# Fitting a helical minibinder to a bacterial histidine triad nucleotide-binding protein

This site posed a problem of mixed chemistry: isoleucines and phenylalanines lay beside loops bearing carboxylates and exposed backbone. A binder had to cover the nonpolar surface without stranding polar groups away from water.

The target was a bacterial histidine triad nucleotide-binding protein: MAGSNDNIFMQIINREIPAEIVYENDTVLAFKDIEPKAPIHILIVPKRCIQDVSSCQDDDGHVLGQLILAARDLAKKFEIKEGLRLVINEGKDGGQTVAHLHVHLLAGRSFDWPPG

The starting design was a 68-residue minibinder: SAEEFIEQLRLELKWFLGYYKNQFKKALKDDDGSIAALAALLKEYKKQRKKLMKRMMKKLKKFLQQQQ

Folding the sequences together gives this model.
């Protein structure tokens, strides 16, 4: 497996696979999950392929901040008034299925505690 | 590895088909679900499906060459 287009999220970023894109800047892209688990279920990804939180370098702080700020902007755009949940899954036990860092923005219903 | 290659193709198909499943659901549900809009979506789907198949075949050929 090789090249910048190995994973599905890179292919969406490069417009090789279509997605319902709802937010974009120079650093991040956000699109709707194809199998939503809430009335609002958006995936927010860095445009640069970072595999997971654990593989981030010290100078990735700006990128990580942009993921969270995108969630704030999306909450405004979608008029999320009653709360939201942000989830980052990492590794097998965390349920990560794509090796490209992504934040789940979930909203539009109540969410139970504990998670999962 | 062959497992990783197959999983990559599976994800590509899953996202592609999932996207169009959702687009067709919206087109059939919306108040302005005109026949023209549905026909345009079907035409887009057929075009994009053809592009996807070509890309997947190219990836398969490259993978098989690497098995030499």
């Amino acid at each position: 497996m090789a090249g910048s287009n190995d994973n599905i999220f890179m292919q969406i970023i490069n417009r090789e696979i279509p997605a319902e894109i709802v937010y974009e800047n120079d650093t991040v892209l956000a699109f709707k999950d194809i199998e939503p688990k809430a009335p609002i279920h958006i995936l927010i990804v860095p445009k640069r392929c970072i595999q997971d939180v654990s593989s981030c370098q010290d100078d990735d702080g700006h990128v990580l901040g942009q993921l969270i700020l995108a969630a704030r902007d999306l909450a405004k755009k979608f008029e999320i008034k009653e709360g939201l949940r942000l989830v980052i899954n990492e590794g097998k036990d965390g349920g990560q299925t794509v090796a490209h860092l992504h934040v789940h923005l979930l909203a539009g219903r109540s969410f139970d505690w504990p998670p999962g | 590895s062959a497992e990783e290659f197959i999983e990559q193709l599976r994800l590509e198909l899953k996202w592609f088909l999932g996207y169009y499943k959702n687009q067709f659901k919206k087109a059939l549900k919306d108040d302005d679900g005109s026949i023209a809009a549905l026909a345009a979506l079907l035409k887009e789907y057929k075009k994009q499906r053809k592009k996807l198949m070509k890309r997947m075949m190219k990836k398969l050929k490259k993978f098989l060459q690497q098995q030499q």

All structures and effects on binding here came from a predictive model, not from experiments. Each trial mutated the best binder so far, called the baseline. Initially, binder helix 1 lay across the site, while helix 2 reached the target's Glu16.

## The nonpolar patch and its rim

Trial 1 put aspartate in place of Glu4, valine in place of Phe16, arginine in place of Gly18 and phenylalanine in place of Lys59. Of these, only Phe16 had made substantial contact, against target Pro18. The variant scored below the baseline. Arg18 formed a salt bridge with target Glu35, but Val16 only grazed target Ile17, so lost ring packing may have outweighed the gain.

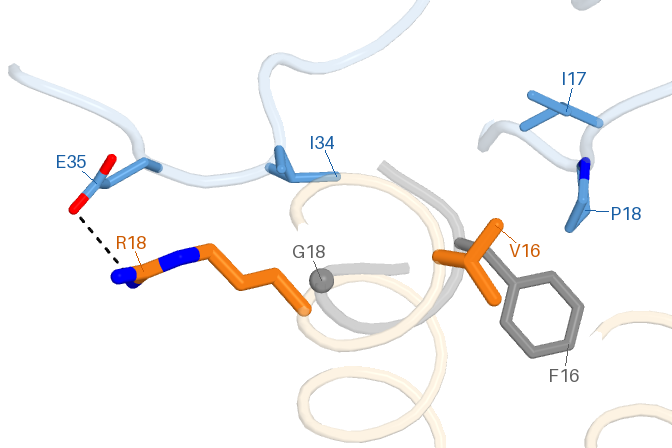
Arginine in place of Gly18 and valine in place of Phe16 (old side chains gray, new orange), with target Pro18, Ile34 and Glu35 (blue). Throughout, dashed lines are the polar contacts of just the one model drawn; the text goes by what most predictions agree on, which may be fewer bonds.

Trial 2 introduced arginine in place of Glu7, which had no steady partner, and histidine in place of Trp15, which nestled among target Ile8, Phe9, Ile12, Phe31, Ile34 and Leu43. It scored below the baseline. Both newcomers hydrogen-bonded to target backbone, but His15 missed the target's phenylalanines and Leu43, suggesting that a small polar ring filled this patch poorly.

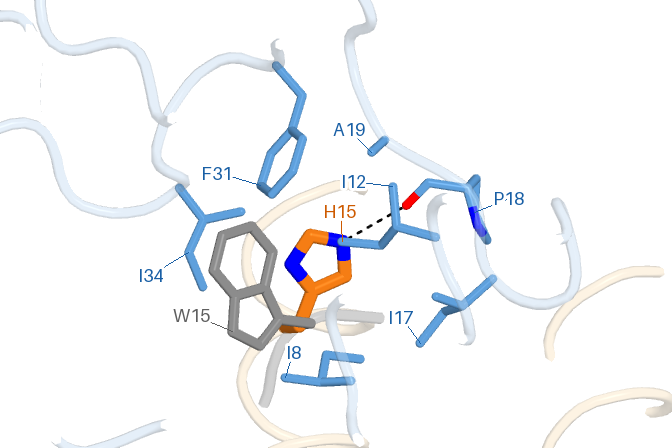
Histidine in place of Trp15, with target Ile8, Pro18 and Phe31.

In trial 3, isoleucine in place of Trp15 came with isoleucine in place of Glu4, methionine in place of Leu11 and leucine in place of Lys59. Apart from tryptophan, these residues had at most brushed the target. The design scored far below the baseline. Ile15 reached only target Ile8, Ile17 and Ile34, so hydrophobicity without the indole's breadth was probably insufficient.

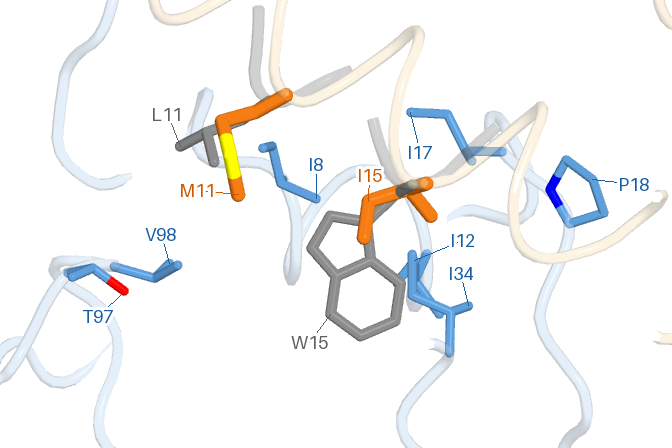
Isoleucine in place of Trp15 and methionine in place of Leu11, with target Ile8 and Ile34.

Trial 4 tested alanine in place of Glu12, which hydrogen-bonded to target Gln11, and alanine in place of Leu41, outside the interface. It scored about level with the baseline and was not kept. Ala12 made only glancing contacts, implying that the hydrogen bond was worth little.

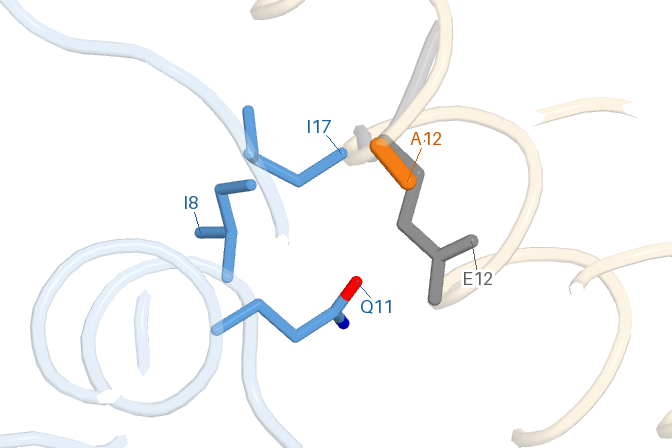
Alanine in place of Glu12, with target Ile8, Gln11 and Ile17.

Trial 5 set leucine in place of Lys14 and phenylalanine in place of Lys26, whose charges had paired with target Glu35 and Glu20, respectively. The pair scored below the baseline. Both salt bridges vanished and the replacements scarcely met the target, whose acidic rim apparently suited positive charge better.

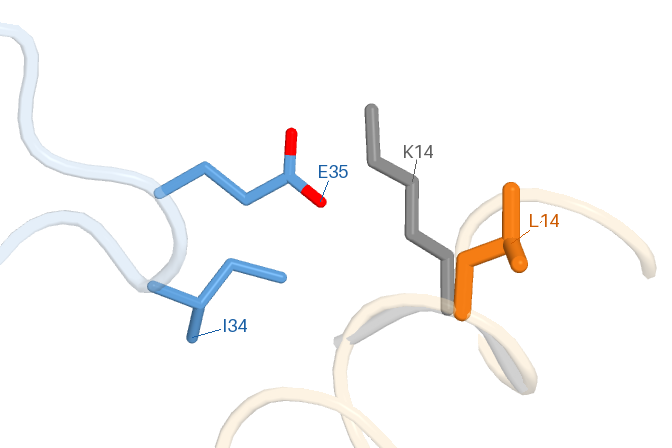
Leucine in place of Lys14, with target Ile34 and Glu35.

Trial 6 combined lysine in place of Glu12, leucine in place of Lys14, leucine in place of Trp15 and glycine in place of Phe16. This stretch had covered the nonpolar patch and target Gln11, Pro18 and Glu35. The result scored far below the baseline. The binder could not be placed reliably, leaving no contacts to interpret, though losing the rings and adding a helix-weakening glycine were plausible causes.

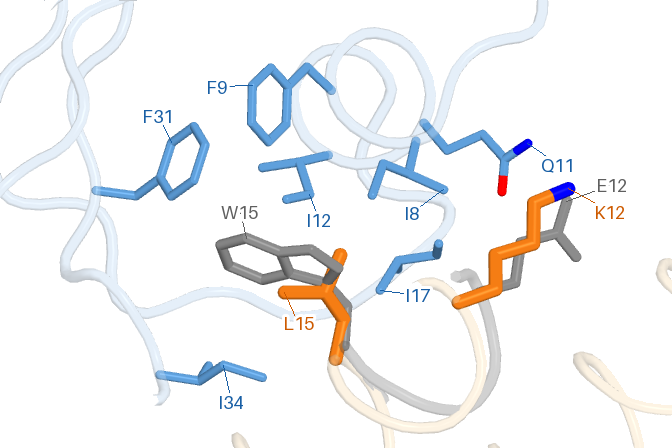
Leucine in place of Trp15 and lysine in place of Glu12, with target Gln11, Phe31 and Ile34.

## Around the target's Pro18 loop

Trial 7 used alanine in place of Gly18, which skimmed target Ile34, and histidine in place of Arg55, which hydrogen-bonded from helix 2 to the backbone of target Glu16. This scored below the baseline. Ala18 packed against target Ile34, while His55 lost the hydrogen bond; either mutation could have been responsible.

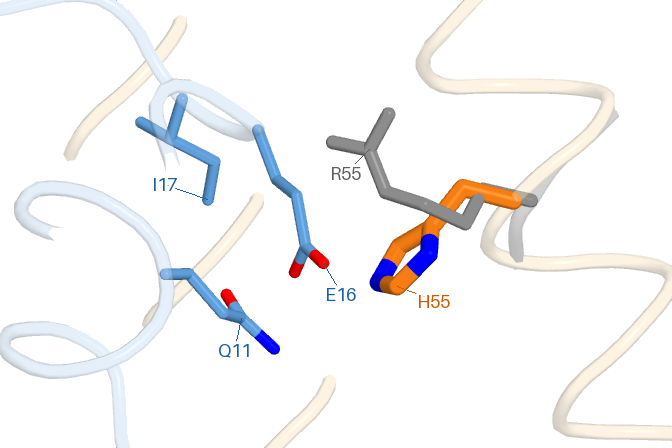
Histidine in place of Arg55, with target Gln11 and Glu16.

Trial 8 put asparagine in place of both Phe16, the partner of target Pro18, and Lys59, which brushed target Gln11. The variant scored below the baseline. Asn16 shifted to target Ile17 and binder Arg55 let go of target Glu16, suggesting that the phenyl ring had helped seat this loop.

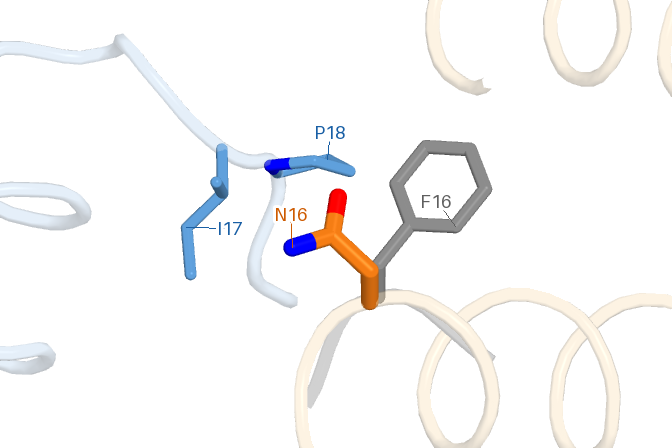
Asparagine in place of Phe16, with target Ile17 and Pro18.

Trial 9 brought aspartate in place of Glu4, isoleucine in place of both Phe16 and Tyr19, and leucine in place of Arg55. The latter three had held the target loop from Glu16 to Glu20. Scoring far below the baseline, the design found no dependable position. Beta-branched isoleucines probably substituted poorly for flat rings, although no single mutation could be blamed.

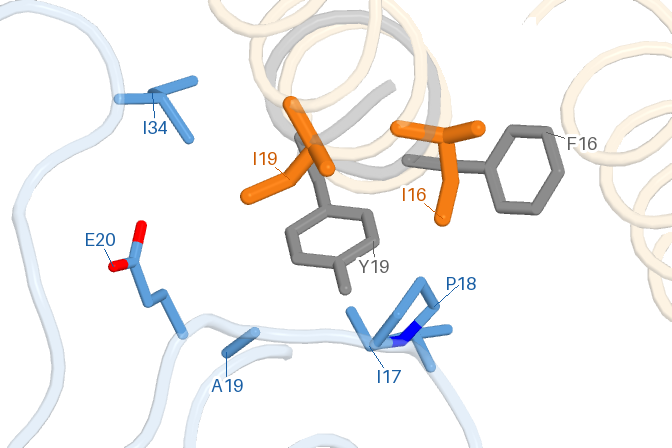
Isoleucine in place of Tyr19 and Phe16, with target Pro18, Ala19 and Glu20.

## The target's Ile8 and Ile34 flanks

Trial 10 paired leucine in place of Lys14, the partner of target Glu35, with tyrosine in place of Trp15 in the nonpolar patch. It scored below the baseline. Tyr15 kept much of the packing and hydrogen-bonded to the backbone of target Ile34, but missed target Leu43. The smaller ring and the lost salt bridge may both have mattered.

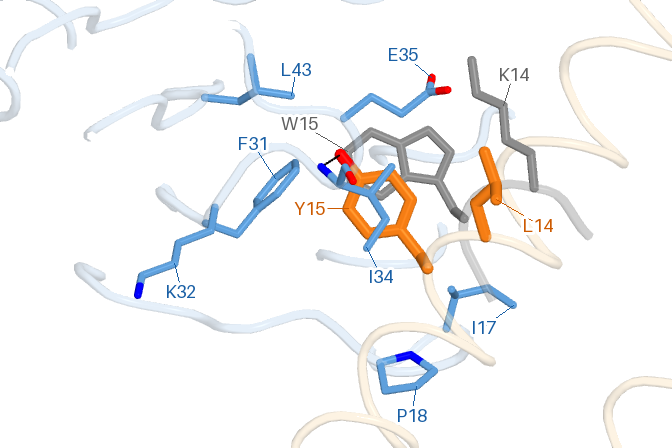
Tyrosine in place of Trp15 and leucine in place of Lys14, with target Ile34, Glu35 and Leu43.

In trial 11, serine went in place of Gln8 and glutamine in place of Arg55, which had hydrogen-bonded to the target backbone at Asp6 and Glu16, respectively. The design scored roughly even with the baseline, which stayed. Both bonds disappeared while binder Leu11 settled against target Ile8. Neither bond seemed essential, so losing Arg55's was unlikely to explain trial 7 alone.

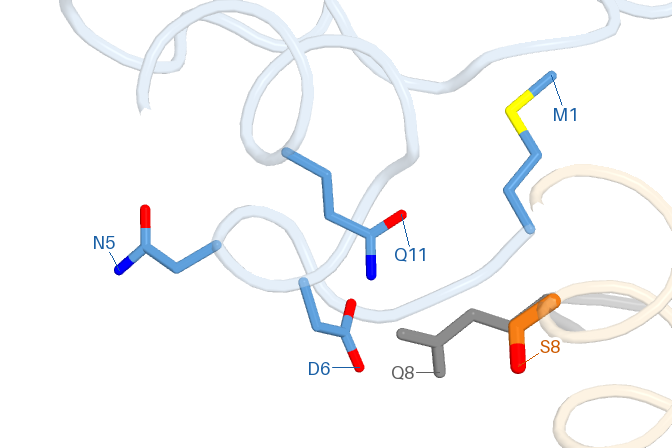
Serine in place of Gln8, with target Asn5, Asp6 and Gln11.

Trial 12 joined asparagine in place of Gln8 with alanine in place of Glu12, changing the hydrogen-bond partners of target Asp6 and Gln11. It scored above the baseline, and both mutations were carried forward. The new side chains touched the target only lightly, and binder Leu11 packed against target Ile8. Shorter residues may have let the helix settle, but that packing had also appeared in trial 11, so the contacts did not fully explain the gain.

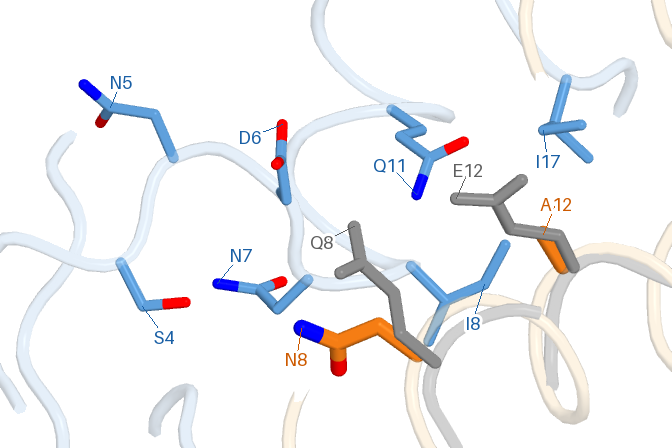
Alanine in place of Glu12 and asparagine in place of Gln8, with target Asp6, Ile8 and Gln11.

Trial 13 tried arginine in place of Lys21 and isoleucine in place of Leu64, neither previously in steady contact with the target. It scored about the same as the new baseline and was set aside. Arg21 hydrogen-bonded to the backbone of target Ile34, apparently to little effect.

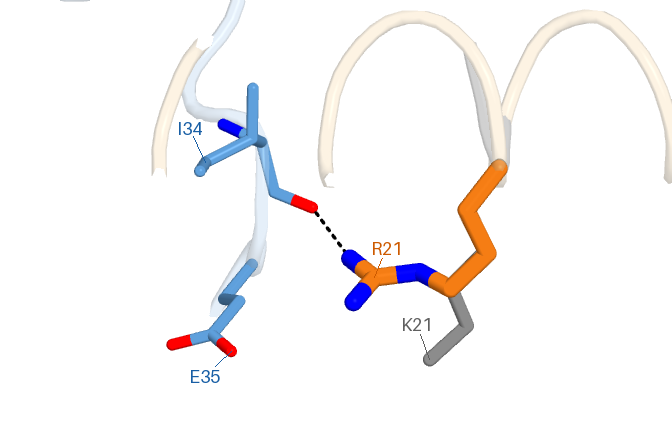
Arginine in place of Lys21, with target Ile34 and Glu35.

Trial 14 repeated arginine in place of Lys21, alongside glutamine in place of Leu9, aspartate in place of Leu11 and glutamate in place of Gln66. Only Leu11 had had a steady partner, target Ile8. The combination scored above the baseline and replaced it. Asp11 preserved that contact, Arg21 again reached the backbone of target Ile34, and binder Ala12 packed against target Ile17. Given trial 13, arginine alone seemed an unlikely cause; exchanging peripheral leucines for polar residues may have helped.

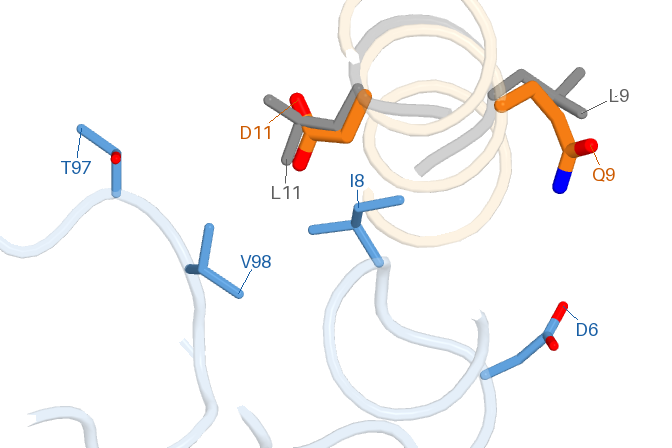
Aspartate in place of Leu11 and glutamine in place of Leu9, with target Asp6 and Ile8.

## The acidic edge and the binder's aromatic face

Trial 15 placed asparagine in place of both Asp11 and Arg21, serine in place of Gly18 and arginine in place of Lys59. The first three had met target Ile8 or Ile34, while Lys59 by now formed salt bridges with target Asp6 and Glu16. The variant scored far below the baseline. Asn21 lost the backbone hydrogen bond, and Arg59 exchanged target Asp6 for Gln11. Ser18 pressed against target Ile34, as had the other replacements for glycine, hinting that a side chain there crowded the interface.

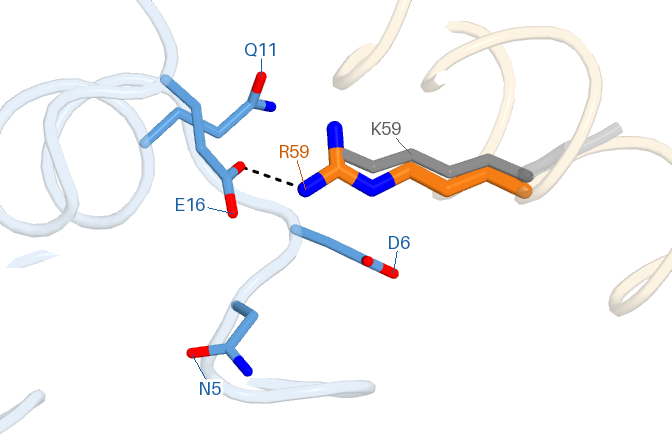
Arginine in place of Lys59, with target Asp6, Gln11 and Glu16.

Trial 16 put asparagine in place of Gln9, which grazed target Asp6, and serine in place of Phe16, which rested on target Pro18. This scored below the baseline. Ser16 hardly reached the proline, and binder Trp15 lost target Ile8, suggesting that the phenyl ring had also helped position its neighbour.

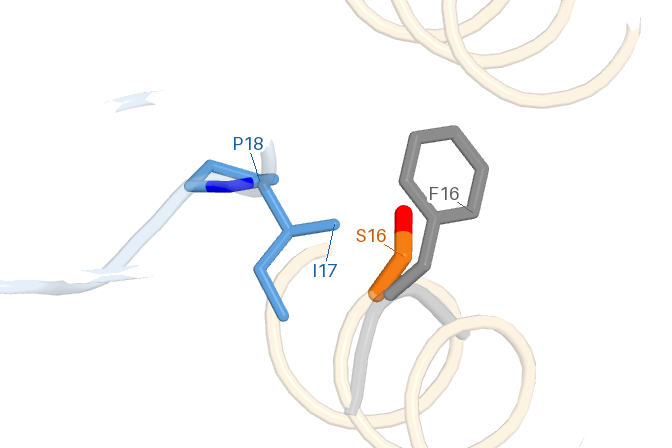
Serine in place of Phe16, with target Ile17 and Pro18.

Trial 17 tested arginine in place of Asn8, which lay loosely near target Asp6, and tyrosine in place of Trp15, which now both filled the patch and hydrogen-bonded to the backbone of target Pro18. The pair scored below the baseline. Arg8 leaned on target Asp6, while Tyr15 lost the hydrogen bond and missed target Phe31 and Leu43. The phenol probably could not reproduce the indole's fit.

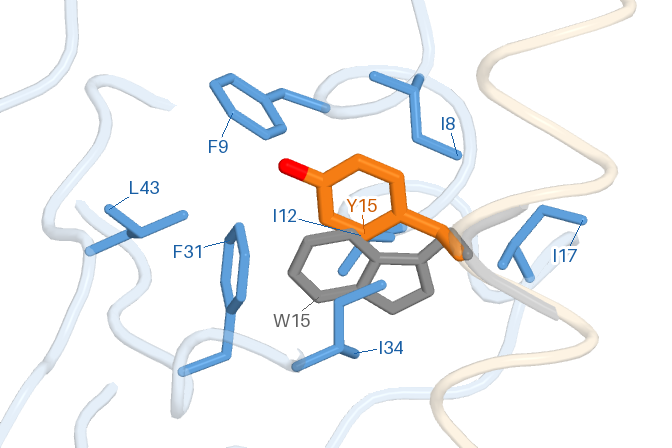
Tyrosine in place of Trp15, with target Ile8, Phe31, Ile34 and Leu43.

## The whole interface

The best design came from trial 14 and scored far above the start, with a confidently predicted interface. It carried Asn8 and Ala12 from trial 12, plus Gln9, Asp11, Arg21 and Glu66.

Its sequence was: SAEEFIENQRDALKWFLGYYRNQFKKALKDDDGSIAALAALLKEYKKQRKKLMKRMMKKLKKFLQEQQ

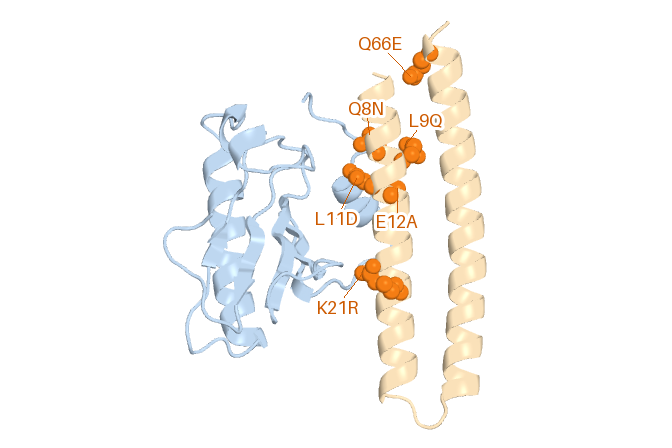
The final complex, with the target pale blue, the binder pale orange and the changed side chains as orange spheres.

The predictions favored an aromatic face on binder helix 1: tryptophan at position 15 in the nonpolar patch, with Phe16, Tyr19 and the untested Tyr20 around target Pro18. Every design that replaced Trp15, Phe16 or Tyr19 scored lower, as did every one that replaced Gly18, although these mutations always came with others.

Around that face, they favored positive binder residues opposite the acidic rim, notably Lys26 at target Glu20 and Lys59 at target Asp6 and Glu16, together with keeping Lys14. Short side chains at binder positions 8 and 12 and polar ones at 9 and 11 did well in combination. For predicted binding, the things to avoid were shrinking the aromatic residues, making the rim lysines hydrophobic, and giving up central packing for peripheral hydrogen bonds.